Tuning a nanobody against a Desulfovibrionaceae Hpt domain

The target was an Hpt domain-containing protein from Desulfovibrionaceae, possibly just one domain of it. The site was a mostly helical surface mixing hydrophobic and basic side chains.

Target sequence: MTSAPILDTAFGLRCVAGNEMLYRKLLAKFMTQQGNVVAAVQQALNEGDAGQAHALIHTLKGVSASLGLIRLSETARDMDARFKAGGDMTPLLPRLAEHLNETLQRVAVFLRPEA

Starting nanobody (VHH): QVQLVESGGGLVQAGGSLRLSCAVSGRTLSEYVVGWFRQAPGKEREFVAGINGNSGSAYVADSAKGRFTISRDNAKNSVYLQMDSLKPEDTALYYCAAIVIDDDDYPLGGSLYSYWGQGTQVTVSS

In silico complex, binder last:
């Protein structure tokens, strides 16, 4: 069993041309803007708005991949692909929640100032 | 607001070269990270190269390393992608895109980059 890394900072830095201050700002924005995305997806599905649920997943996929949040982006990609194939994303929500929680914890550690 | 206009695409034989340009308006190039992305038919859009408009630091994706060079000209408010040793698999629609470095109100959308050009087609024949 092989797990993708939770946070690949070398990859994420390449996407911002090595600007570490910008990279850290974008990770902080991810925490605040995407930190509740699983709840938002669940609410959209409960309201019968599969299109909104998919839009949220599609956004998460793009942002997480670019920031080097690899494990999370792979789950979002699987959910996006499942929706595009006409399937229901609901069975993947528990895994997304697990990977989101792991990701938020790792990013929070990365963003902490040095002692 | 911010506008990005790509140019320089076209048809070229394998092994040939093209230079893409991205003209940035609305703000000074030094306020941005500018990236080049490409999307081939049936494939996901992928990062090709990026440059910090302020510092000039540049990064090139592994698929283009050694063949593509990104540069900038702050006087012309433009970014360039020099593409050498082109292969048929480089055929794609090429986009430039930008992130404002110091925009604390910038929302994360479906992509890290919030401003996009319309794209310029590059076709490499074998």
């Amino acid at each position: 069993m092989t797990s993708a890394p939770i946070l690949d900072t070398a990859f994420g830095l390449r996407c911002v041309a090595g600007n570490e201050m910008l990279y850290r700002k974008l990770l902080a924005k991810f925490m605040t803007q995407q930190g509740n995305v699983v709840a938002a997806v669940q609410q959209a599905l409960n309201e019968g708005d599969a299109g909104q649920a998919h839009a949220l997943i599609h956004t998460l996929k793009g942002v997480s991949a670019s920031l080097g949040l690899i494990r999370l982006s792979e789950t979002a990609r699987d959910m996006d692909a499942r929706f595009k194939a006409g399937g229901d994303m609901t069975p993947l929500l528990p895994r997304l929640a697990e990977h989101l929680n792991e990701t938020l914890q790792r990013v929070a550690v990365f963003l902490r100032p040095e002692a | 607001q911010v506008q990005l206009v790509e140019s320089g695409g076209g048809l070229v034989q394998a092994g040939g070269s093209l230079r893409l340009s991205c003209a940035v308006s609305g703000r000074t190039l030094s306020e941005y990270v500018v990236g080049w992305f490409r999307q081939a038919p049936g494939k996901e859009r992928e990062f090709v190269a990026g440059i910090n408009g302020n510092s000039g630091s540049a990064y090139v994706a592994d698929s283009a390393k050694g063949r593509f060079t990104i540069s900038r000209d702050n006087a012309k408010n433009s970014v360039y992608l020099q593409m050498d040793s082109l292969k048929p698999e480089d055929t794609a629609l090429y986009y430039c895109a930008a992130i404002v470095i110091d925009d604390d109100d910038y929302p994360l959308g479906g992509s890290l980059y919030s401003y996009w050009g319309q794209g310029t087609q590059v076709t490499v024949s074998s």

Numbering is sequential along each chain, not Kabat or IMGT. At the start, the binder's CDR2 lay by target Arg14 and Ala17, while CDR3 brought acids to target Lys25 and leucines to Leu26, Phe30, Val63 and Leu67. Every structure and effect here was computed, and none was confirmed by experiment. "The parent" means the best design at that point.

Mutant 1. The predicted effect of p.Asn52Asp, in CDR2, was better target engagement than the parent's. Asn52 had only grazed target Ala17 and Asn19, whereas Asp52 hydrogen-bonded to Asn19, and binder Ser57 gained a hydrogen bond to the Ala17 backbone. A carboxylate is a strong acceptor, which probably helped anchor CDR2. This became the parent.

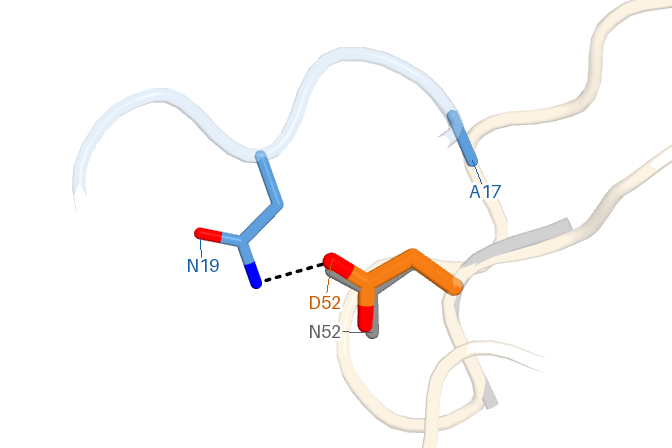
p.Asn52Asp by target Ala17 and Asn19, with the old side chain gray, the new one orange and target residues blue. Throughout, dashed lines are the polar contacts of just the one model drawn; the text counts only contacts that most of the models share.

Mutant 2. Relative to the parent, p.Tyr59Ile (CDR2) with p.Gly110Pro (CDR3) seemed to favor the modelled complex. Ile59 kept the tyrosine's packing on target Arg14 and Ala17 but gave up Gly18. Pro110 rested against target His58 and Thr59, where glycine had made only glancing contact. Proline adds surface and may have stiffened the loop, though the credit belonged to the pair. Both were carried forward.

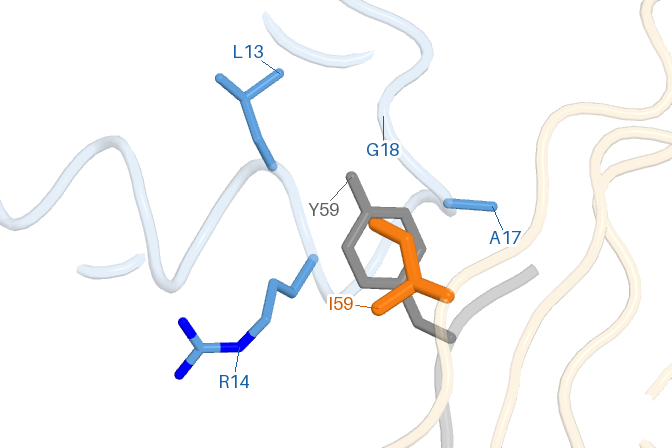
p.Tyr59Ile beside target Arg14, Ala17 and Gly18.

Mutant 3. When p.Leu108Ile was made in CDR3, predicted binding went down. Like leucine, isoleucine packed against target Lys29, Phe30 and Val63 and made a backbone hydrogen bond to Gln33; it even added packing on Gln33. The contacts did not explain the loss, though branching nearer the backbone may have fitted less comfortably. Leu108 stayed.

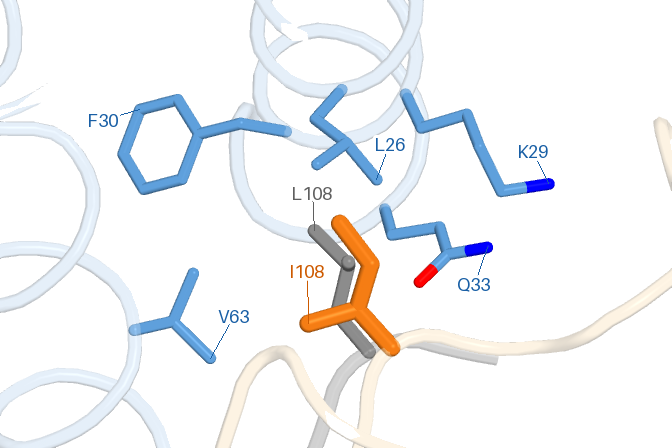
p.Leu108Ile among target Leu26, Lys29, Phe30, Gln33 and Val63.

Mutant 4. With p.Pro107Asp and p.Pro110Gly, both in CDR3, the binder was expected to bind less avidly. Asp107 hydrogen-bonded to target Gln33, which proline had hardly reached, and binder Asp103 gained a backbone hydrogen bond to target Lys25. Gly110, however, lost the packing on target His58 and Thr59. That loss, or a looser loop without two prolines, plausibly outweighed the new bonds. Neither was kept.

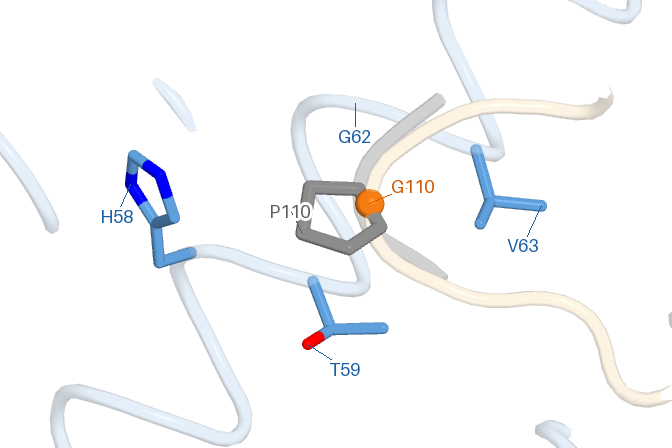
p.Pro110Gly near target His58, Thr59, Gly62 and Val63.

Mutant 5. The CDR3 changes p.Asp104Val and p.Leu112Phe sharply reduced predicted engagement. Val104 kept the backbone hydrogen bond to target Lys29 but lost the salt bridge to Lys25. Phe112 added target Cys15, Val16 and Leu26 to leucine's contacts with Ser66 and Leu67, while binder Pro110 came off target Thr59. The missing charge, a bulky ring nudging the loop, or both could have been responsible. The parent stood.

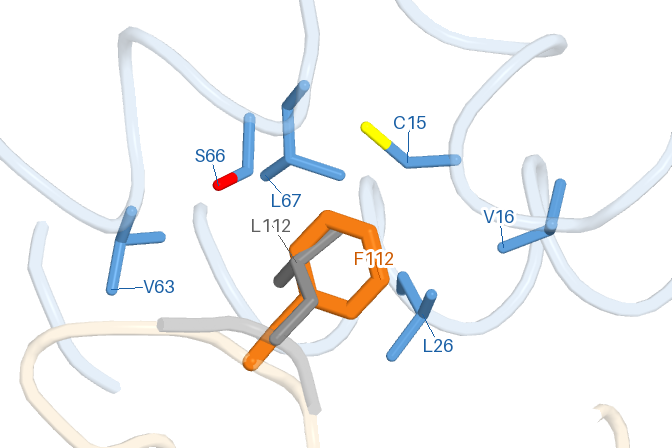
p.Leu112Phe among target Cys15, Val16, Leu26, Ser66 and Leu67.

Mutant 6. Combining p.Asp104Gly and p.Leu108Gln in CDR3 seemed to strongly disfavor the modelled complex. No reliable binding mode emerged, so the new contacts were unknown. The pair removed a salt bridge to target Lys25 and put a polar amide where leucine had covered Phe30 and Val63; either could have been costly. Both were dropped.

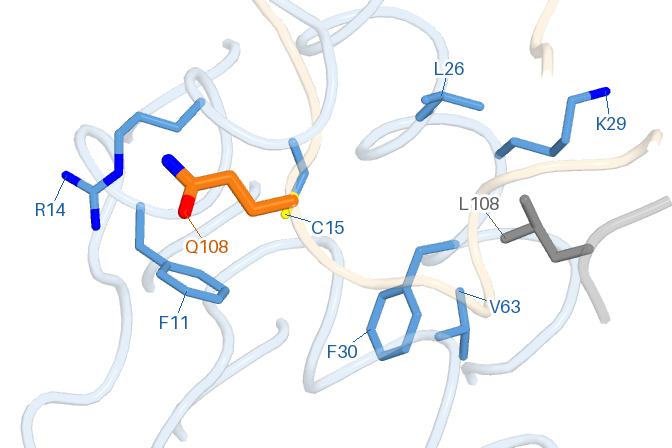
p.Leu108Gln laid onto the parent's pose, near target Leu26, Lys29, Phe30 and Val63.

Mutant 7. When p.Ser57Glu (CDR2) and p.Ile101Asp (CDR3) went in, predicted binding fell steeply, and the binder could not be placed with confidence. In the parent, Ser57 had hydrogen-bonded to the target's Ala17 backbone, and the Ile101 backbone to target Lys25. Extra acid was evidently no sure gain, even near lysines. Neither was retained.

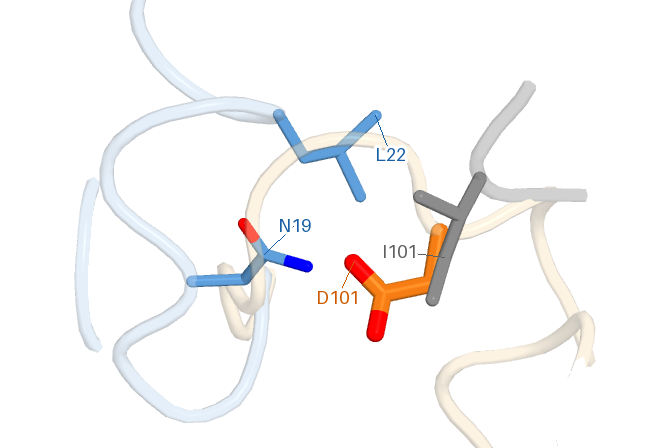
p.Ile101Asp laid onto the parent's pose, near target Asn19 and Leu22.

Mutant 8. With p.Gly50Asn (CDR2) and p.Leu112Ile (CDR3), the binder was expected to bind more avidly. Gly50 had scarcely reached target Ala17; Asn50 packed on it and hydrogen-bonded to the backbone of Arg14 and Cys15. Ile112 kept target Ser66 and Leu67 and added Leu26. An amide satisfying exposed backbone and a snugger aliphatic fit could both have helped. This became the parent.

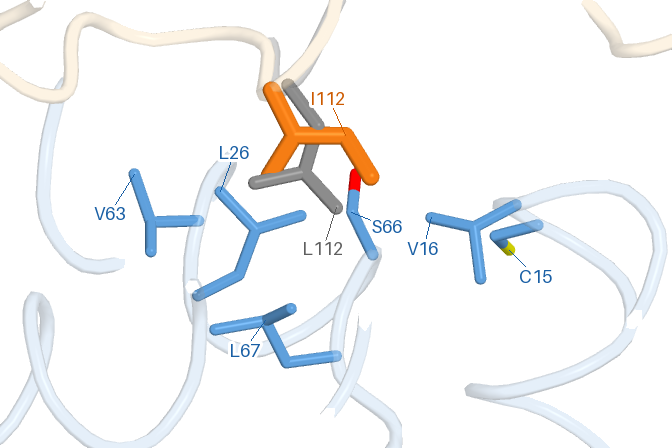
p.Leu112Ile among target Leu26, Val63, Ser66 and Leu67.

Mutant 9. Predicted engagement was greatly reduced by p.Gly109Thr with p.Ile112Leu, both in CDR3. Gly109 had lain lightly against target Thr59 and Val63, and Ile112 had packed on Leu26, Ser66 and Leu67. With no trustworthy complex to inspect, crowding at 109 could not be told apart from a poorer fit at 112. The parent stayed.

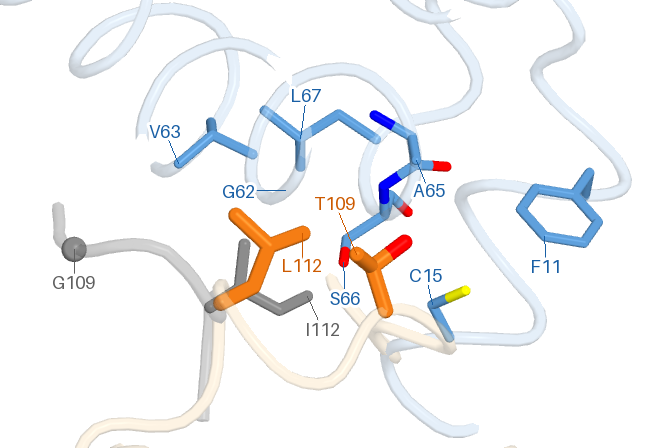
p.Ile112Leu and p.Gly109Thr laid onto the parent's pose, near target Gly62, Val63, Ser66 and Leu67.

Mutant 10. Relative to the parent, p.Ser57Asn (CDR2) with p.Ile112Leu (CDR3) seemed to weigh heavily against complex formation in the prediction. The docking was uncertain. Both Ser57's bond to the target's Ala17 backbone and Ile112's packing were at stake, though sharing Leu112 with the previous mutant cast suspicion on that change. Both were discarded.

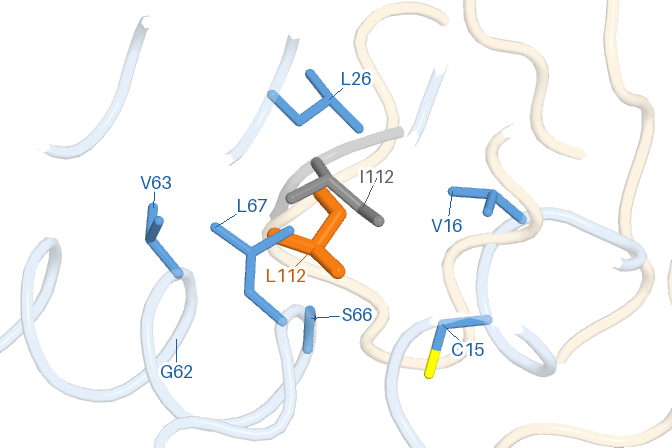
p.Ile112Leu laid onto the parent's pose, near target Leu26, Ser66 and Leu67.

Mutant 11. Making p.Ser57Asn (CDR2) together with p.Gly109Thr (CDR3) sent predicted binding far down, with no dependable pose even though Ile112 was intact. Each change enlarged a small residue, one by target Ala17 and the other by target Thr59 and Val63, so space may have been short at either. Neither went forward.

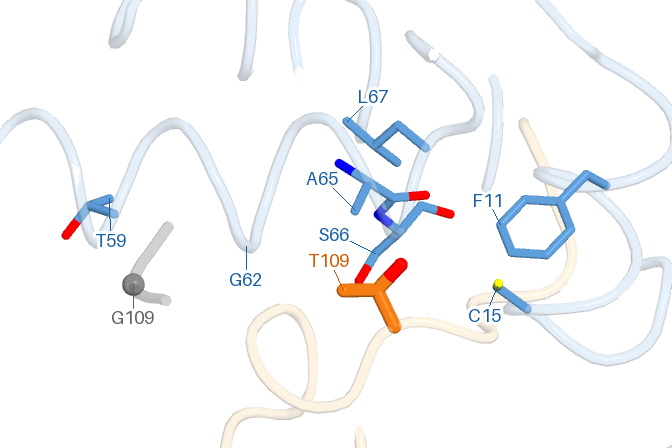
p.Gly109Thr laid onto the parent's pose, near target Thr59, Gly62 and Ser66.

Mutant 12. With p.Tyr32Leu (CDR1) and p.Gly109Thr (CDR3), the binder was expected to bind about as before. Neither residue at 32 made lasting target contact, and Thr109 only brushed target Val63. Binder Pro110 gained backbone hydrogen bonds to target Val63 and Ser66 but lost His58, while Ile112 lost Leu26. The loop apparently accommodated threonine by trading contacts, at least alongside Leu32, pointing more toward Asn57 in the previous mutant. The parent was retained.

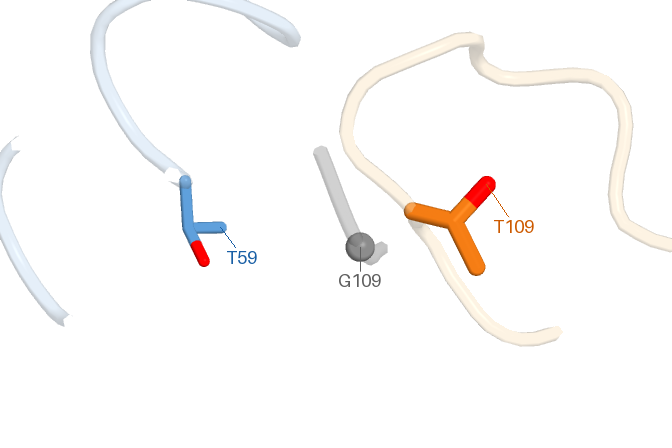
p.Gly109Thr beside target Thr59.

Mutant 13. On its own, p.Ile112Leu in CDR3 greatly reduced predicted engagement. No convincing pose replaced the one with Ile112 on target Leu26, Ser66 and Leu67. This change could therefore have accounted for mutants 9 and 10. Yet leucine had served while binder position 50 was glycine, suggesting that Asn50 depended on Ile112. The contacts did not show why. Ile112 stayed.

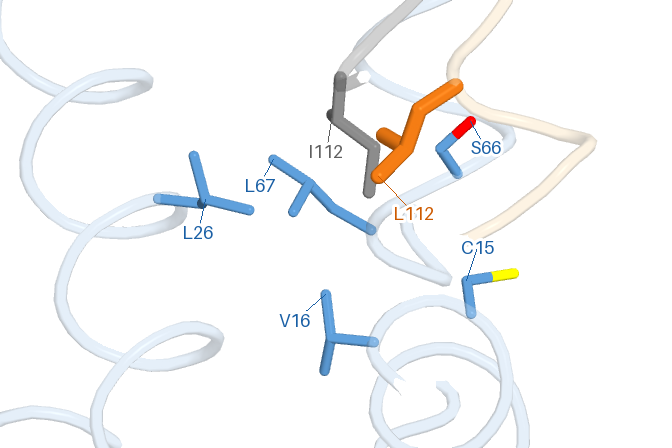
p.Ile112Leu among target Cys15, Val16, Leu26, Ser66 and Leu67.

Mutant 14. The pair p.Ile59Glu (CDR2) and p.Leu108His (CDR3) seemed to strongly disfavor the modelled complex, leaving its geometry unresolved. Ile59 had packed on target Arg14 and Ala17, and Leu108 on Lys29, Phe30 and Val63. Polar replacements probably covered these surfaces poorly, and offering Arg14 an acid brought no rescue. Both were dropped.

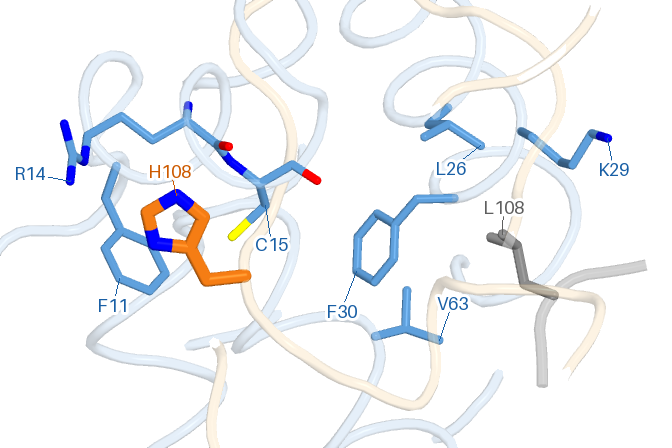
p.Leu108His laid onto the parent's pose, near target Leu26, Lys29, Phe30 and Val63.

Mutant 15. When p.Ser57Arg (CDR2) and p.Gly109Ser (CDR3) were introduced, predicted binding dropped sharply, without a credible docked structure. Since the larger threonine had once been tolerated at 109, beside target Val63, the likelier cause was a long cation replacing the serine that bonded to target Ala17. That change was never isolated, however. Neither was kept.

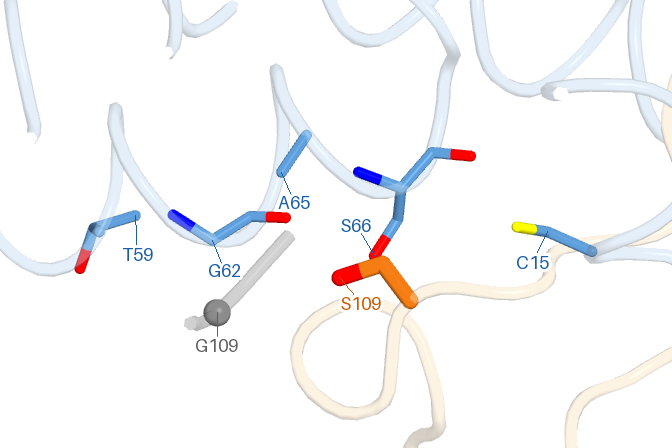
p.Gly109Ser laid onto the parent's pose, near target Thr59, Gly62, Ala65 and Ser66.

The best design overall was mutant 8, carrying p.Gly50Asn, p.Asn52Asp, p.Tyr59Ile, p.Gly110Pro and p.Leu112Ile. It was predicted to bind far better than the start, with a confidently modelled interface.

Final sequence: QVQLVESGGGLVQAGGSLRLSCAVSGRTLSEYVVGWFRQAPGKEREFVANIDGNSGSAIVADSAKGRFTISRDNAKNSVYLQMDSLKPEDTALYYCAAIVIDDDDYPLGPSIYSYWGQGTQVTVSS

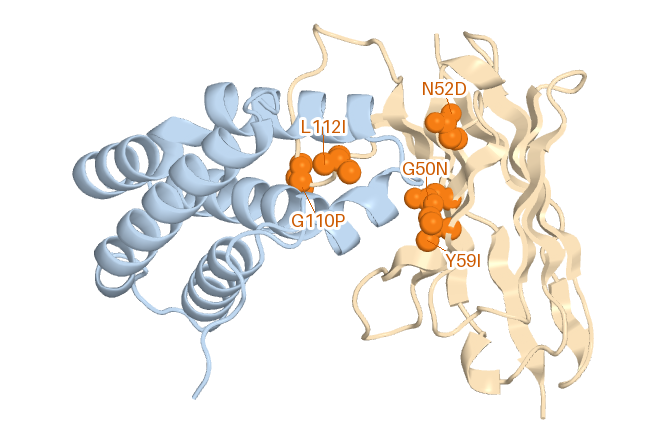
The final complex, with the target pale blue, the binder pale orange and side chains that differ from the start as orange spheres.

So what did this target want? In CDR2, the predictions favored short polar side chains: Asn50 and Ser57 for the target's backbone at Arg14, Cys15 and Ala17, and Asp52 for its Asn19, with Ile59 packing alongside. In CDR3, they favored keeping Asp102 and Asp104 opposite target Lys25, leucine at 108 over Phe30 and Val63, proline at 110 against His58 and Thr59, and isoleucine at 112 on Leu26, Ser66 and Leu67. Binder Val33 and Ile99, both on target Leu22, went untested.

The clearest things to avoid were isoleucine at 108 and, with Asn50 present, leucine at 112, each tested alone. Paired changes also argued, less firmly, against larger residues at 57, polar ones at 108, phenylalanine at 112, and losing Asp104 or Pro110. Extra contacts alone did not guarantee better predicted binding.